# Minibinder variants against a Bacillota nucleotidyltransferase domain

The starting design was a helical minibinder of 91 residues, modelled with its first two helices against a nucleotidyltransferase domain-containing protein from Bacillota.

Target sequence: MKFGISGDTLSIIISTLREFAEIKKASVFGSRALGNYKNGSDIDLVVFGPEVTTEIINLLSIKLNEELSLPYYFDVIHYETLDSKELKEHVDTFAKGFYP

Starting binder: SENRRKAKEAARAFLEMIEFAIRDHGPNYKLSESVARMYIDKFERIVNGIGIGDPALKEGIIAKGRELIQKAKTKSLQEVYDEAKVAAAKI

This is the structural model for those sequences.
Amino acid sequence: MKFGISGDTLSIIISTLREFAEIKKASVFGSRALGNYKNGSDIDLVVFGPEVTTEIINLLSIKLNEELSLPYYFDVIHYETLDSKELKEHVDTFAKGFYP
Amino acid sequence: SENRRKAKEAARAFLEMIEFAIRDHGPNYKLSESVARMYIDKFERIVNGIGIGDPALKEGIIAKGRELIQKAKTKSLQEVYDEAKVAAAKI
């Protein structure tokens, strides 16, 4: 059990990420990386890849939030285009890699 | 029929959602009000994406899912799952 989710749930997330060749790595951030999550907490994902576009982020988000039967809200961000200094510092400090 | 096939797809998605919740939180887990609202919203999004052409059938499926999820606030996820399996078998 990583990030407060089962291996089965994590495997579906990994399989979904693998559909996008542009995504080279992914990490969990936020409460699930810090360990202070609740069962209903968002799953906060940061994806890495110089060729990841806004369209790829939107497609990934739709799959995770609207097509798959995973009972969570997902927040997906792209590391290379982050604007927020605070968010980038959090990711750099606390995010935990799980993909590839 | 096409609508019947899609109704079965919606029922399967509901069962899958509860299965993931059981694996992640255990069969005896009961939903808080806020988590129940999230599950209902997620199920509605899934049903809308399936594209059931009959609006009355679609709304009926969403309403049944909402009813079952609301029961998960006072019944265990396993009890709700078992009830949902019986309902799905009737489609």

Much of the interface lay along the target loop from Leu68 to Tyr73. Binder helix 1 met it with Met17 and Phe20, while Arg23 and Asp24 reached the target's N-terminal region. From helix 2, Met38, Tyr39 and Asp41 contacted the loop, and Lys42 hydrogen-bonded to its backbone.

All structures and binding effects here were computed, and would need confirming by experiment. Each variant was made from and compared with the reference, meaning the best design up to that point.

## E16D and D24N

Binder Glu16 only grazed target Ser69, whereas Asp24 lay against target Ile5 and hydrogen-bonded to Ser6, Thr9 and Tyr72. The prediction was that, should both mutations be made, recognition of the target would deteriorate sharply. No reliable bound structure emerged. Asparagine trades an acceptor oxygen for a donor group, which may have upset the Asp24 network, although the shorter Asp16 could share the blame.

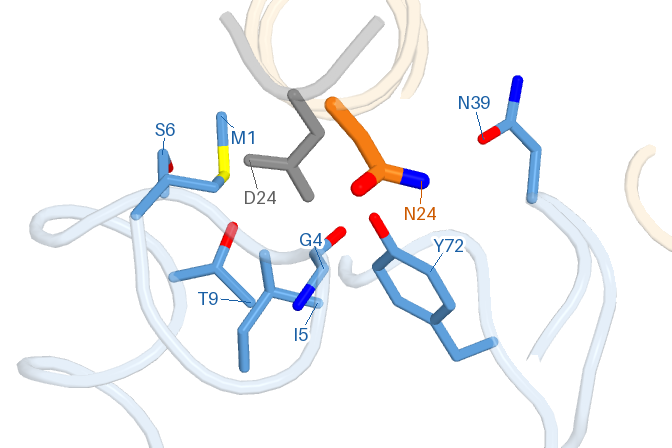
D24N overlaid on the reference pose, with the old side chain gray, the new one orange and target residues, including Ser6, Thr9 and Tyr72, blue. Each close-up shows one of several predicted models, with close polar atoms joined by dashes; the description keeps to bonds found in a majority of the models.

## A13K and G49H

Ala13, on binder helix 1, brushed target Ser69, and Gly49, on helix 2, had no lasting contact. With both mutations in place, predicted binding rose greatly, and this variant became the reference. Lys13 hydrogen-bonded to the backbone of target Glu67 and, through its own backbone, to Ser69. His49 rested against target Glu66 and Glu67, hydrogen-bonding to the latter. Either donor, or both, probably suited this acidic helix end enough to outweigh the lost bond from binder His25 to target Tyr72.

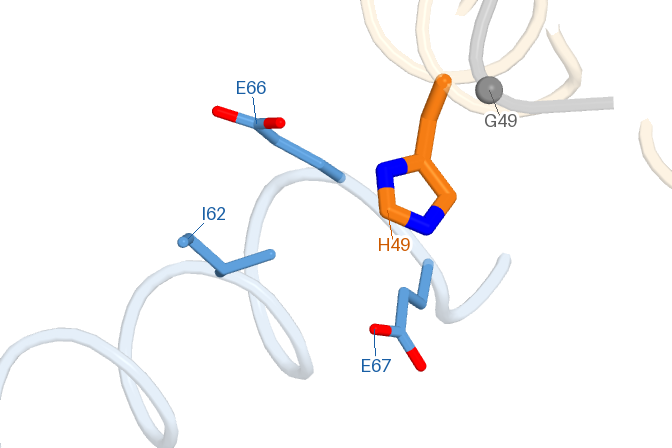
G49H beside target Ile62, Glu66 and Glu67.

## F20L and K75L

Binder Phe20 covered target Ile12, Leu70 and Pro71, while Lys75 sat in a loop off the interface. What the pair did was boost modelled binding, and both mutations were carried forward. Leu20 kept only the contact with target Ile12. A smaller hydrophobic side chain may have fitted more easily, but the contacts did not clearly explain the gain.

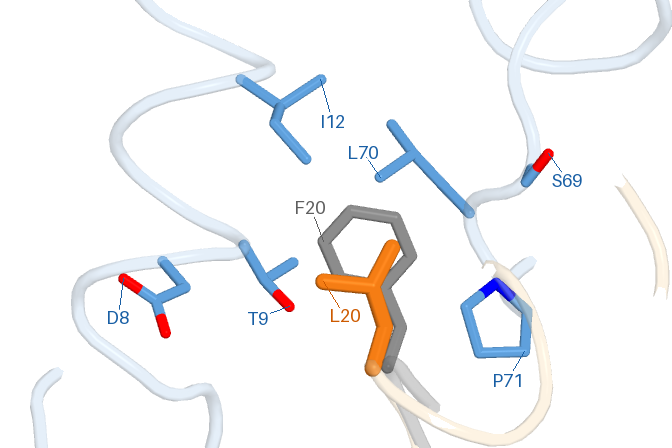
F20L facing target Ile12, Leu70 and Pro71.

## E16D and Y39F

Binder Glu16 by now packed against target Ser69 and hydrogen-bonded to it, and Tyr39 leaned on target Pro71. Were these mutations made, recognition was predicted to deteriorate severely. Phe39 retained its contact, but Asp16 scarcely reached Ser69. Aspartate was probably too short for the bond, though the missing tyrosine hydroxyl may also have mattered.

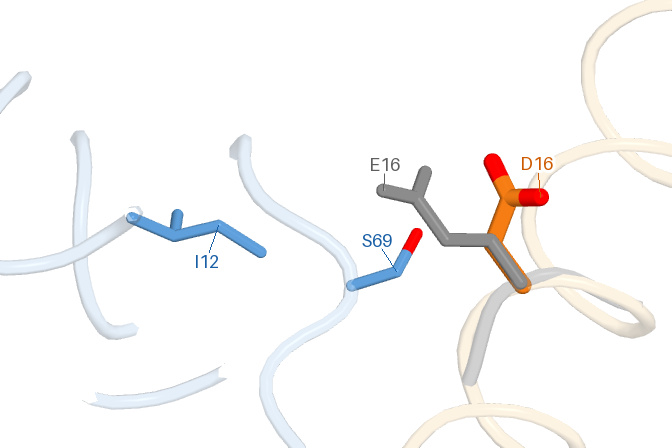
E16D near target Ile12 and Ser69.

## K13E and K42L

Both binder lysines hydrogen-bonded to the target backbone, Lys13 at Glu67 and Lys42 at Leu64, Asn65, Leu70 and Tyr72. With the two replaced, computed binding fell steeply, and the binder could not be placed with confidence. Neither new side chain can donate to a carbonyl, and Glu13 would bring negative charge to an acidic patch, so either could have been responsible.

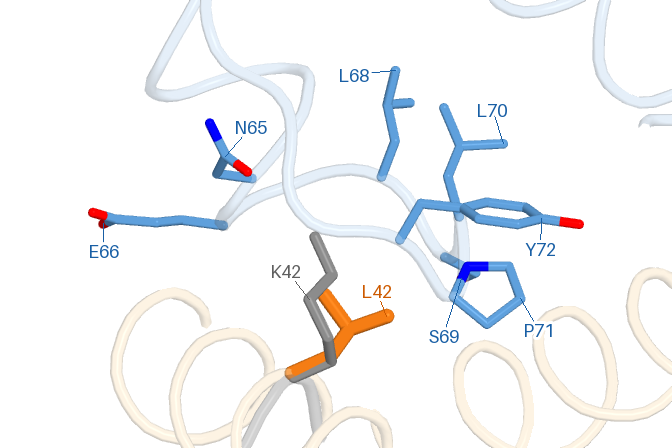
K42L overlaid on the reference pose, among target Asn65, Leu70 and Tyr72.

## K13A and I46L

Binder Lys13 held the backbone of target Glu67, while Ile46 skimmed the target from Glu66 to Ser69. The effect of these mutations was to reduce predicted binding drastically. There was no dependable pose to inspect. Alanine removed the amine that had arrived with an earlier gain, making it a plausible but unisolated cause.

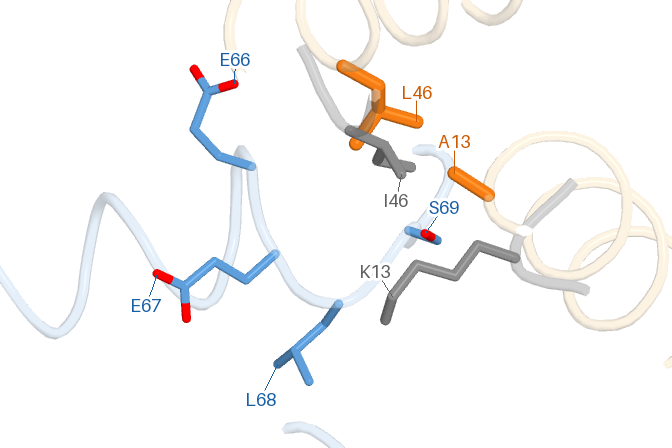
I46L and K13A along target Glu66, Glu67, Leu68 and Ser69.

## L20F and D41P

Binder Leu20 touched target Ile12, and Asp41 both packed against and hydrogen-bonded to target Tyr73. Recognition was expected to deteriorate should both be changed. Phe20 spread onto target Ser69, Leu70 and Pro71, but Pro41 made no steady contact, and binder Lys42 exchanged its backbone bond at target Tyr72 for one at Leu68. Proline may have distorted helix 2, and the broader phenylalanine contact evidently did not compensate.

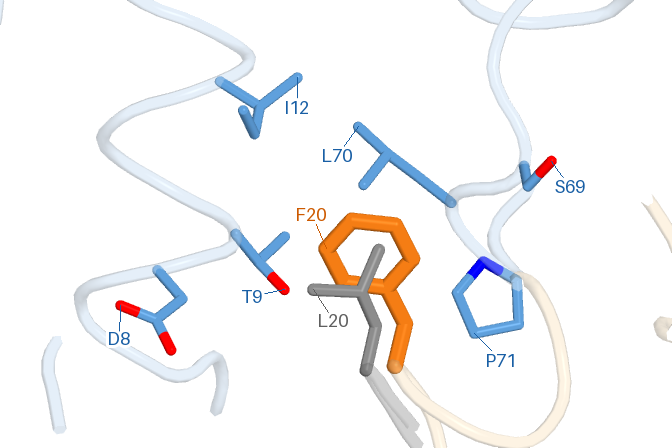
L20F facing target Ile12, Ser69, Leu70 and Pro71.

## D24H and K42Y

Binder Asp24 hydrogen-bonded to target Ser6, Thr9 and Tyr72, and Lys42 to the target backbone at the helix end and adjoining loop. With histidine and tyrosine in place, predicted binding fell a long way. No trustworthy complex was obtained. Bulky rings probably could not reproduce the bonds gathered around a compact carboxylate or amine.

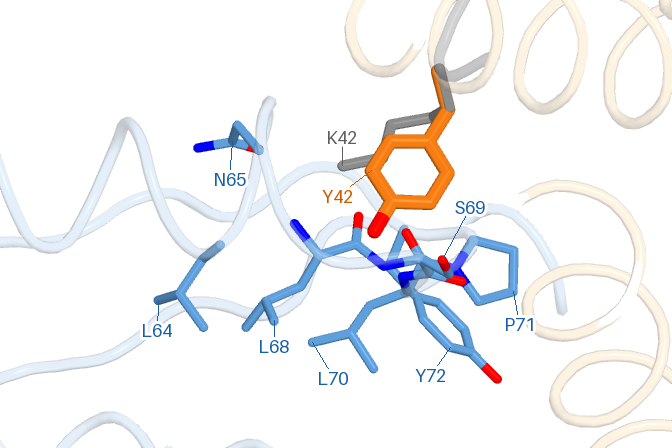
K42Y overlaid on the reference pose, near target Leu64, Asn65, Leu70 and Tyr72.

## E16D and K42E

Binder Glu16 bonded to target Ser69, while Lys42 added packing against target Tyr72 and Tyr73 to its backbone bonds. What this pair did was cut computed binding heavily, leaving the pose uncertain. A carboxylate at position 42 would probably face carbonyl oxygens unfavorably, and E16D had already appeared in other weak variants.

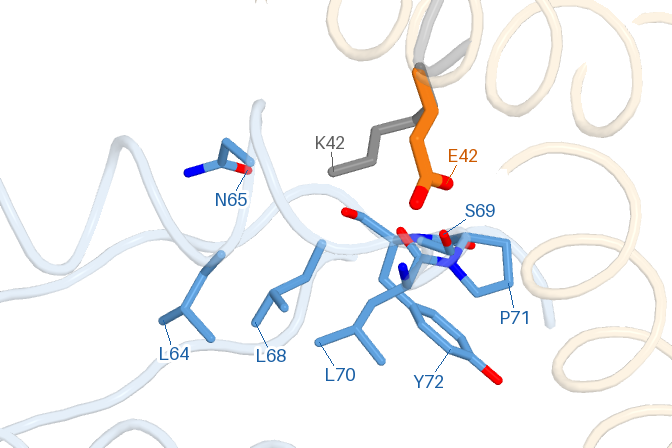
K42E overlaid on the reference pose, near target Leu64, Asn65, Leu70 and Tyr72.

## R4L and R23K

On binder helix 1, Arg4 had no stable target contact, and Arg23 formed a salt bridge with target Asp8. Should both mutations be made, the prediction ran, recognition would improve, so this variant became the reference. Lys23 preserved the bridge and its packing, and Leu4 stayed off the interface. The unchanged contacts left the gain unexplained.

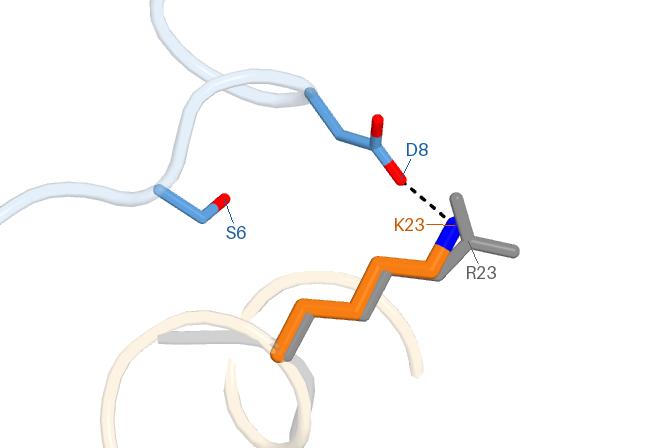
R23K beside target Ser6 and Asp8.

## M17Q and D41E

Binder Met17 lay across target Ser69 and Pro71, and Asp41 bonded to target Tyr73. With these mutations in place, modelled binding dropped sharply. Gln17 kept only Pro71, Glu41 lost hold of Tyr73, and binder Lys42 gave up its bond to the backbone of target Tyr72. A polar amide may have covered the proline less well, while glutamate may have been too long despite keeping the charge.

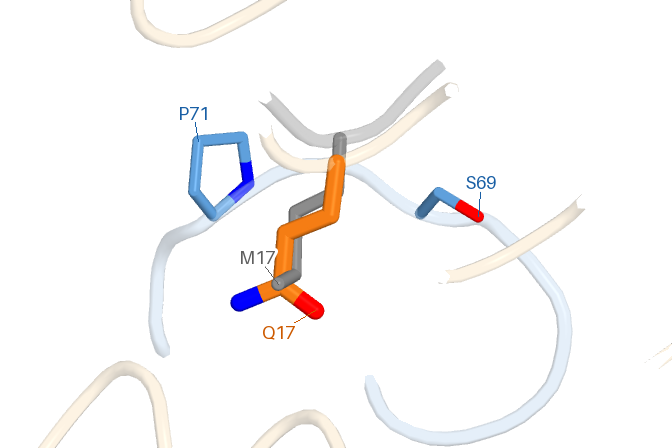
M17Q against target Ser69 and Pro71.

## Y29P and Y39Q

Tyr29, in a binder loop, packed against and hydrogen-bonded to target Asn39, while binder Tyr39 rested on target Pro71. Replacing both greatly reduced predicted binding. Pro29 had no persistent contact, Gln39 hardly met Pro71, and binder Lys42 stopped packing on target Tyr72 and Tyr73. Aromatic rings stack well on proline, so that loss may have counted alongside the lost loop contact.

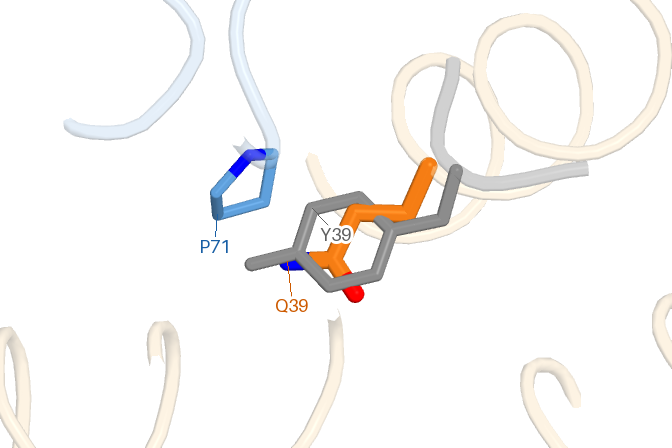
Y39Q next to target Pro71.

## V35Q and P55E

Binder Val35, on helix 2, lightly touched target Gly40, and Pro55, on helix 3, lay outside the interface. Were both mutations made, recognition was predicted to continue about unaltered, and the reference was kept. Gln35 settled against Gly40, Glu55 found no partner, and binder Arg45 lost its packing on target Tyr73. These peripheral changes may have been minor or offsetting.

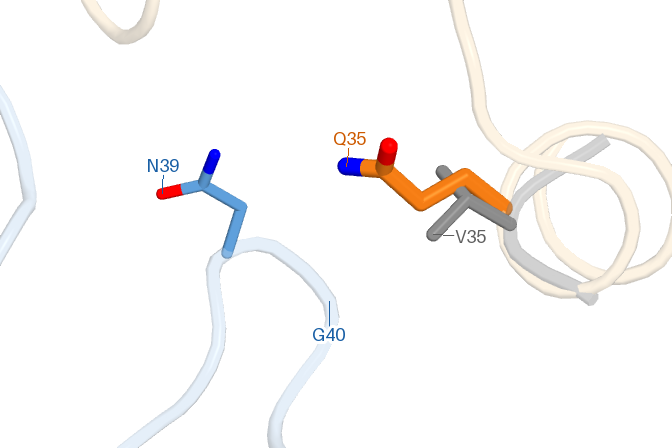
V35Q near target Asn39 and Gly40.

## K13R and V35S

Binder Lys13 hydrogen-bonded to target Glu67 and Ser69, and Val35 just reached target Gly40. With arginine and serine in place, computed binding fell markedly. Arg13 kept those bonds and added another to Ser69, while Ser35 stayed marginal. Binder Asp24, Tyr29 and Arg45 lost packing on target Ile5, Asn39 and Tyr73, respectively. The local contacts did not explain the fall, but the scattered losses suggested a shifted fit.

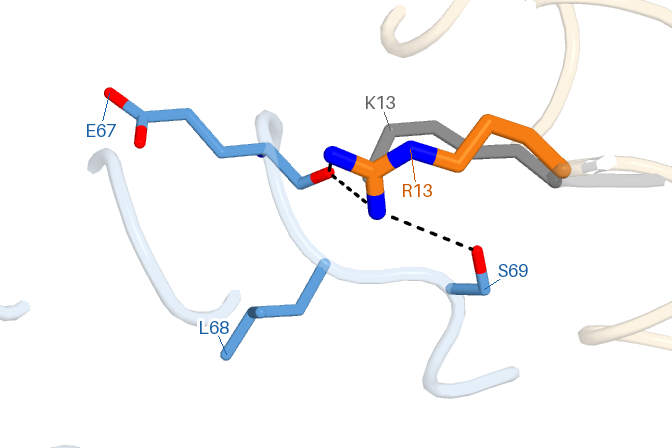
K13R beside target Glu67, Leu68 and Ser69.

## E16W and L20Q

Binder Glu16 bonded to target Ser69, and Leu20 sat against target Ile12. What these mutations did was lower predicted binding substantially. Trp16 covered target Ile12, Ser69 and Leu70 without the hydrogen bond, and Gln20 made only glancing contacts. The added bulk apparently could not make up for a lost polar bond and an amide facing a hydrophobic patch.

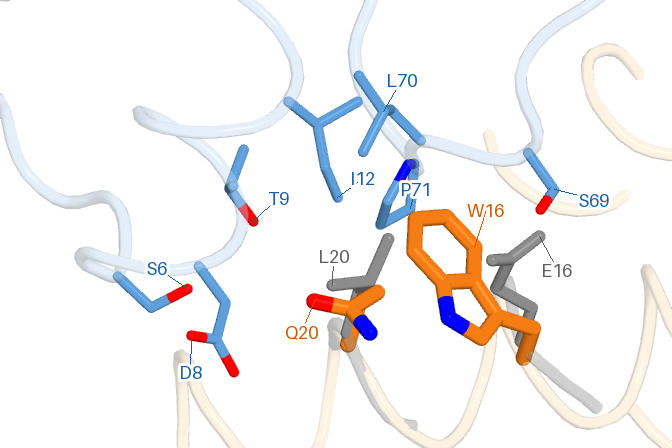
L20Q and E16W near target Ile12, Ser69, Leu70 and Pro71.

## H25N and I46L

Binder His25 rested on target Asn39, and Ile46 loosely bordered target Glu66 through Ser69. Recognition was expected to remain much the same should both be changed, and neither mutation was kept. Asn25 drew back from target Asn39, while Leu46 packed against target Glu67, Leu68 and Ser69, possibly an even trade. This tolerance of leucine pointed toward K13A as the earlier problem with K13A and I46L.

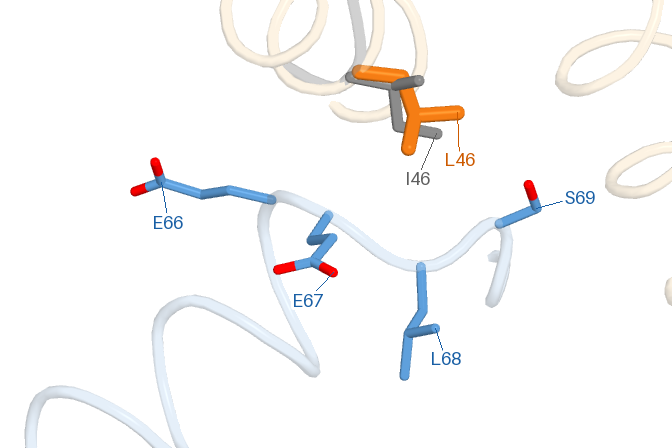
I46L along target Glu66, Glu67, Leu68 and Ser69.

## H25L and I46Y

The same binder positions changed again, His25 at target Asn39 and Ile46 near the acidic helix end. With leucine and tyrosine in place, modelled binding fell steeply. Leu25 kept its contact and Tyr46 lay on target Glu67, but binder Lys13 lost its bond there and Glu16 its packing on target Ser69. The large ring may have crowded these neighbours, although a contribution from Leu25 was not excluded.

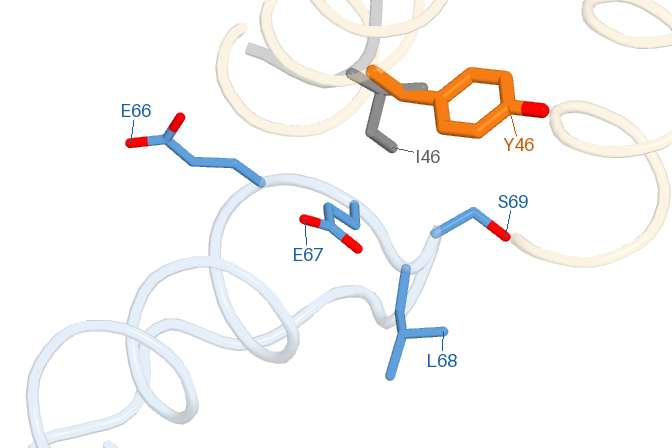
I46Y along target Glu66, Glu67, Leu68 and Ser69.

## E16A and M38R

Binder Glu16 engaged target Ser69, and Met38 lay against target Tyr72 and Tyr73. The effect of the pair was to reduce predicted binding severely. Ala16 barely reached Ser69, while Arg38 left the tyrosines for a backbone bond to target Gly40 and a salt bridge with target Asp42. Binder Asp41 and Lys42 also lost some tyrosine contacts, so the new bridge probably could not repay a looser hold on the loop.

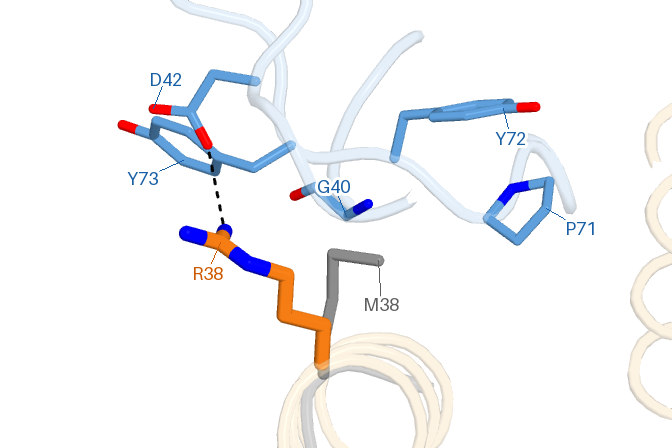
M38R among target Gly40, Asp42, Pro71, Tyr72 and Tyr73.

## R4L, A13K, F20L, R23K, G49H and K75L together

The best design overall was the reference established by R4L and R23K. It carried these six mutations, had a confidently modelled interface and was predicted to bind far better than the start.

Final binder: SENLRKAKEAARKFLEMIELAIKDHGPNYKLSESVARMYIDKFERIVNHIGIGDPALKEGIIAKGRELIQKAKTLSLQEVYDEAKVAAAKI

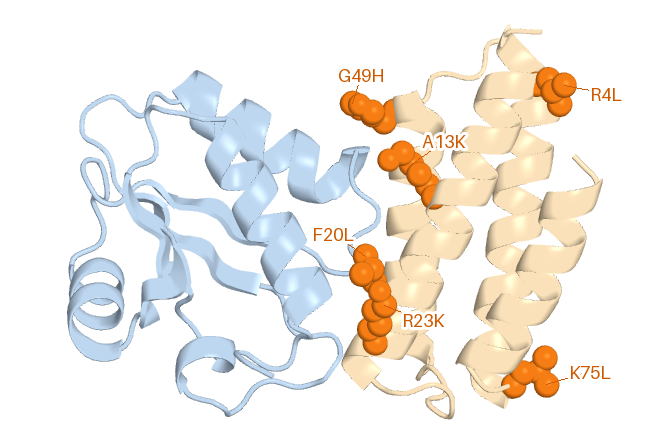
The final complex, with the target pale blue, the binder pale orange and side chains that differ from the start as orange spheres.

## What the predictions favored

The predictions favored hydrogen-bond donors around the target's acidic helix end and the following loop: binder Lys42 and Lys13 for its backbone, and His49 for Glu67. They also favored binder acids of particular lengths, with Glu16 at target Ser69, Asp41 at target Tyr73, and Asp24 at target Ser6, Thr9 and Tyr72. A positive side chain at binder position 23 complemented target Asp8.

The preferred packing came from hydrophobic or aromatic binder residues: Met17 and Tyr39 on target Pro71, Leu20 on target Ile12, Met38 on the target's loop tyrosines, and Tyr29 on target Asn39. Binder positions 25, 35, 46 and 55 tolerated some substitutions.

Because mutations came in pairs, each position's share remained an inference. On that basis, the predictions argued against replacing binder Lys13 or Lys42, resizing or neutralizing the interface acids, making the packing residues polar, or introducing proline at 29 or 41 or a large ring at 46.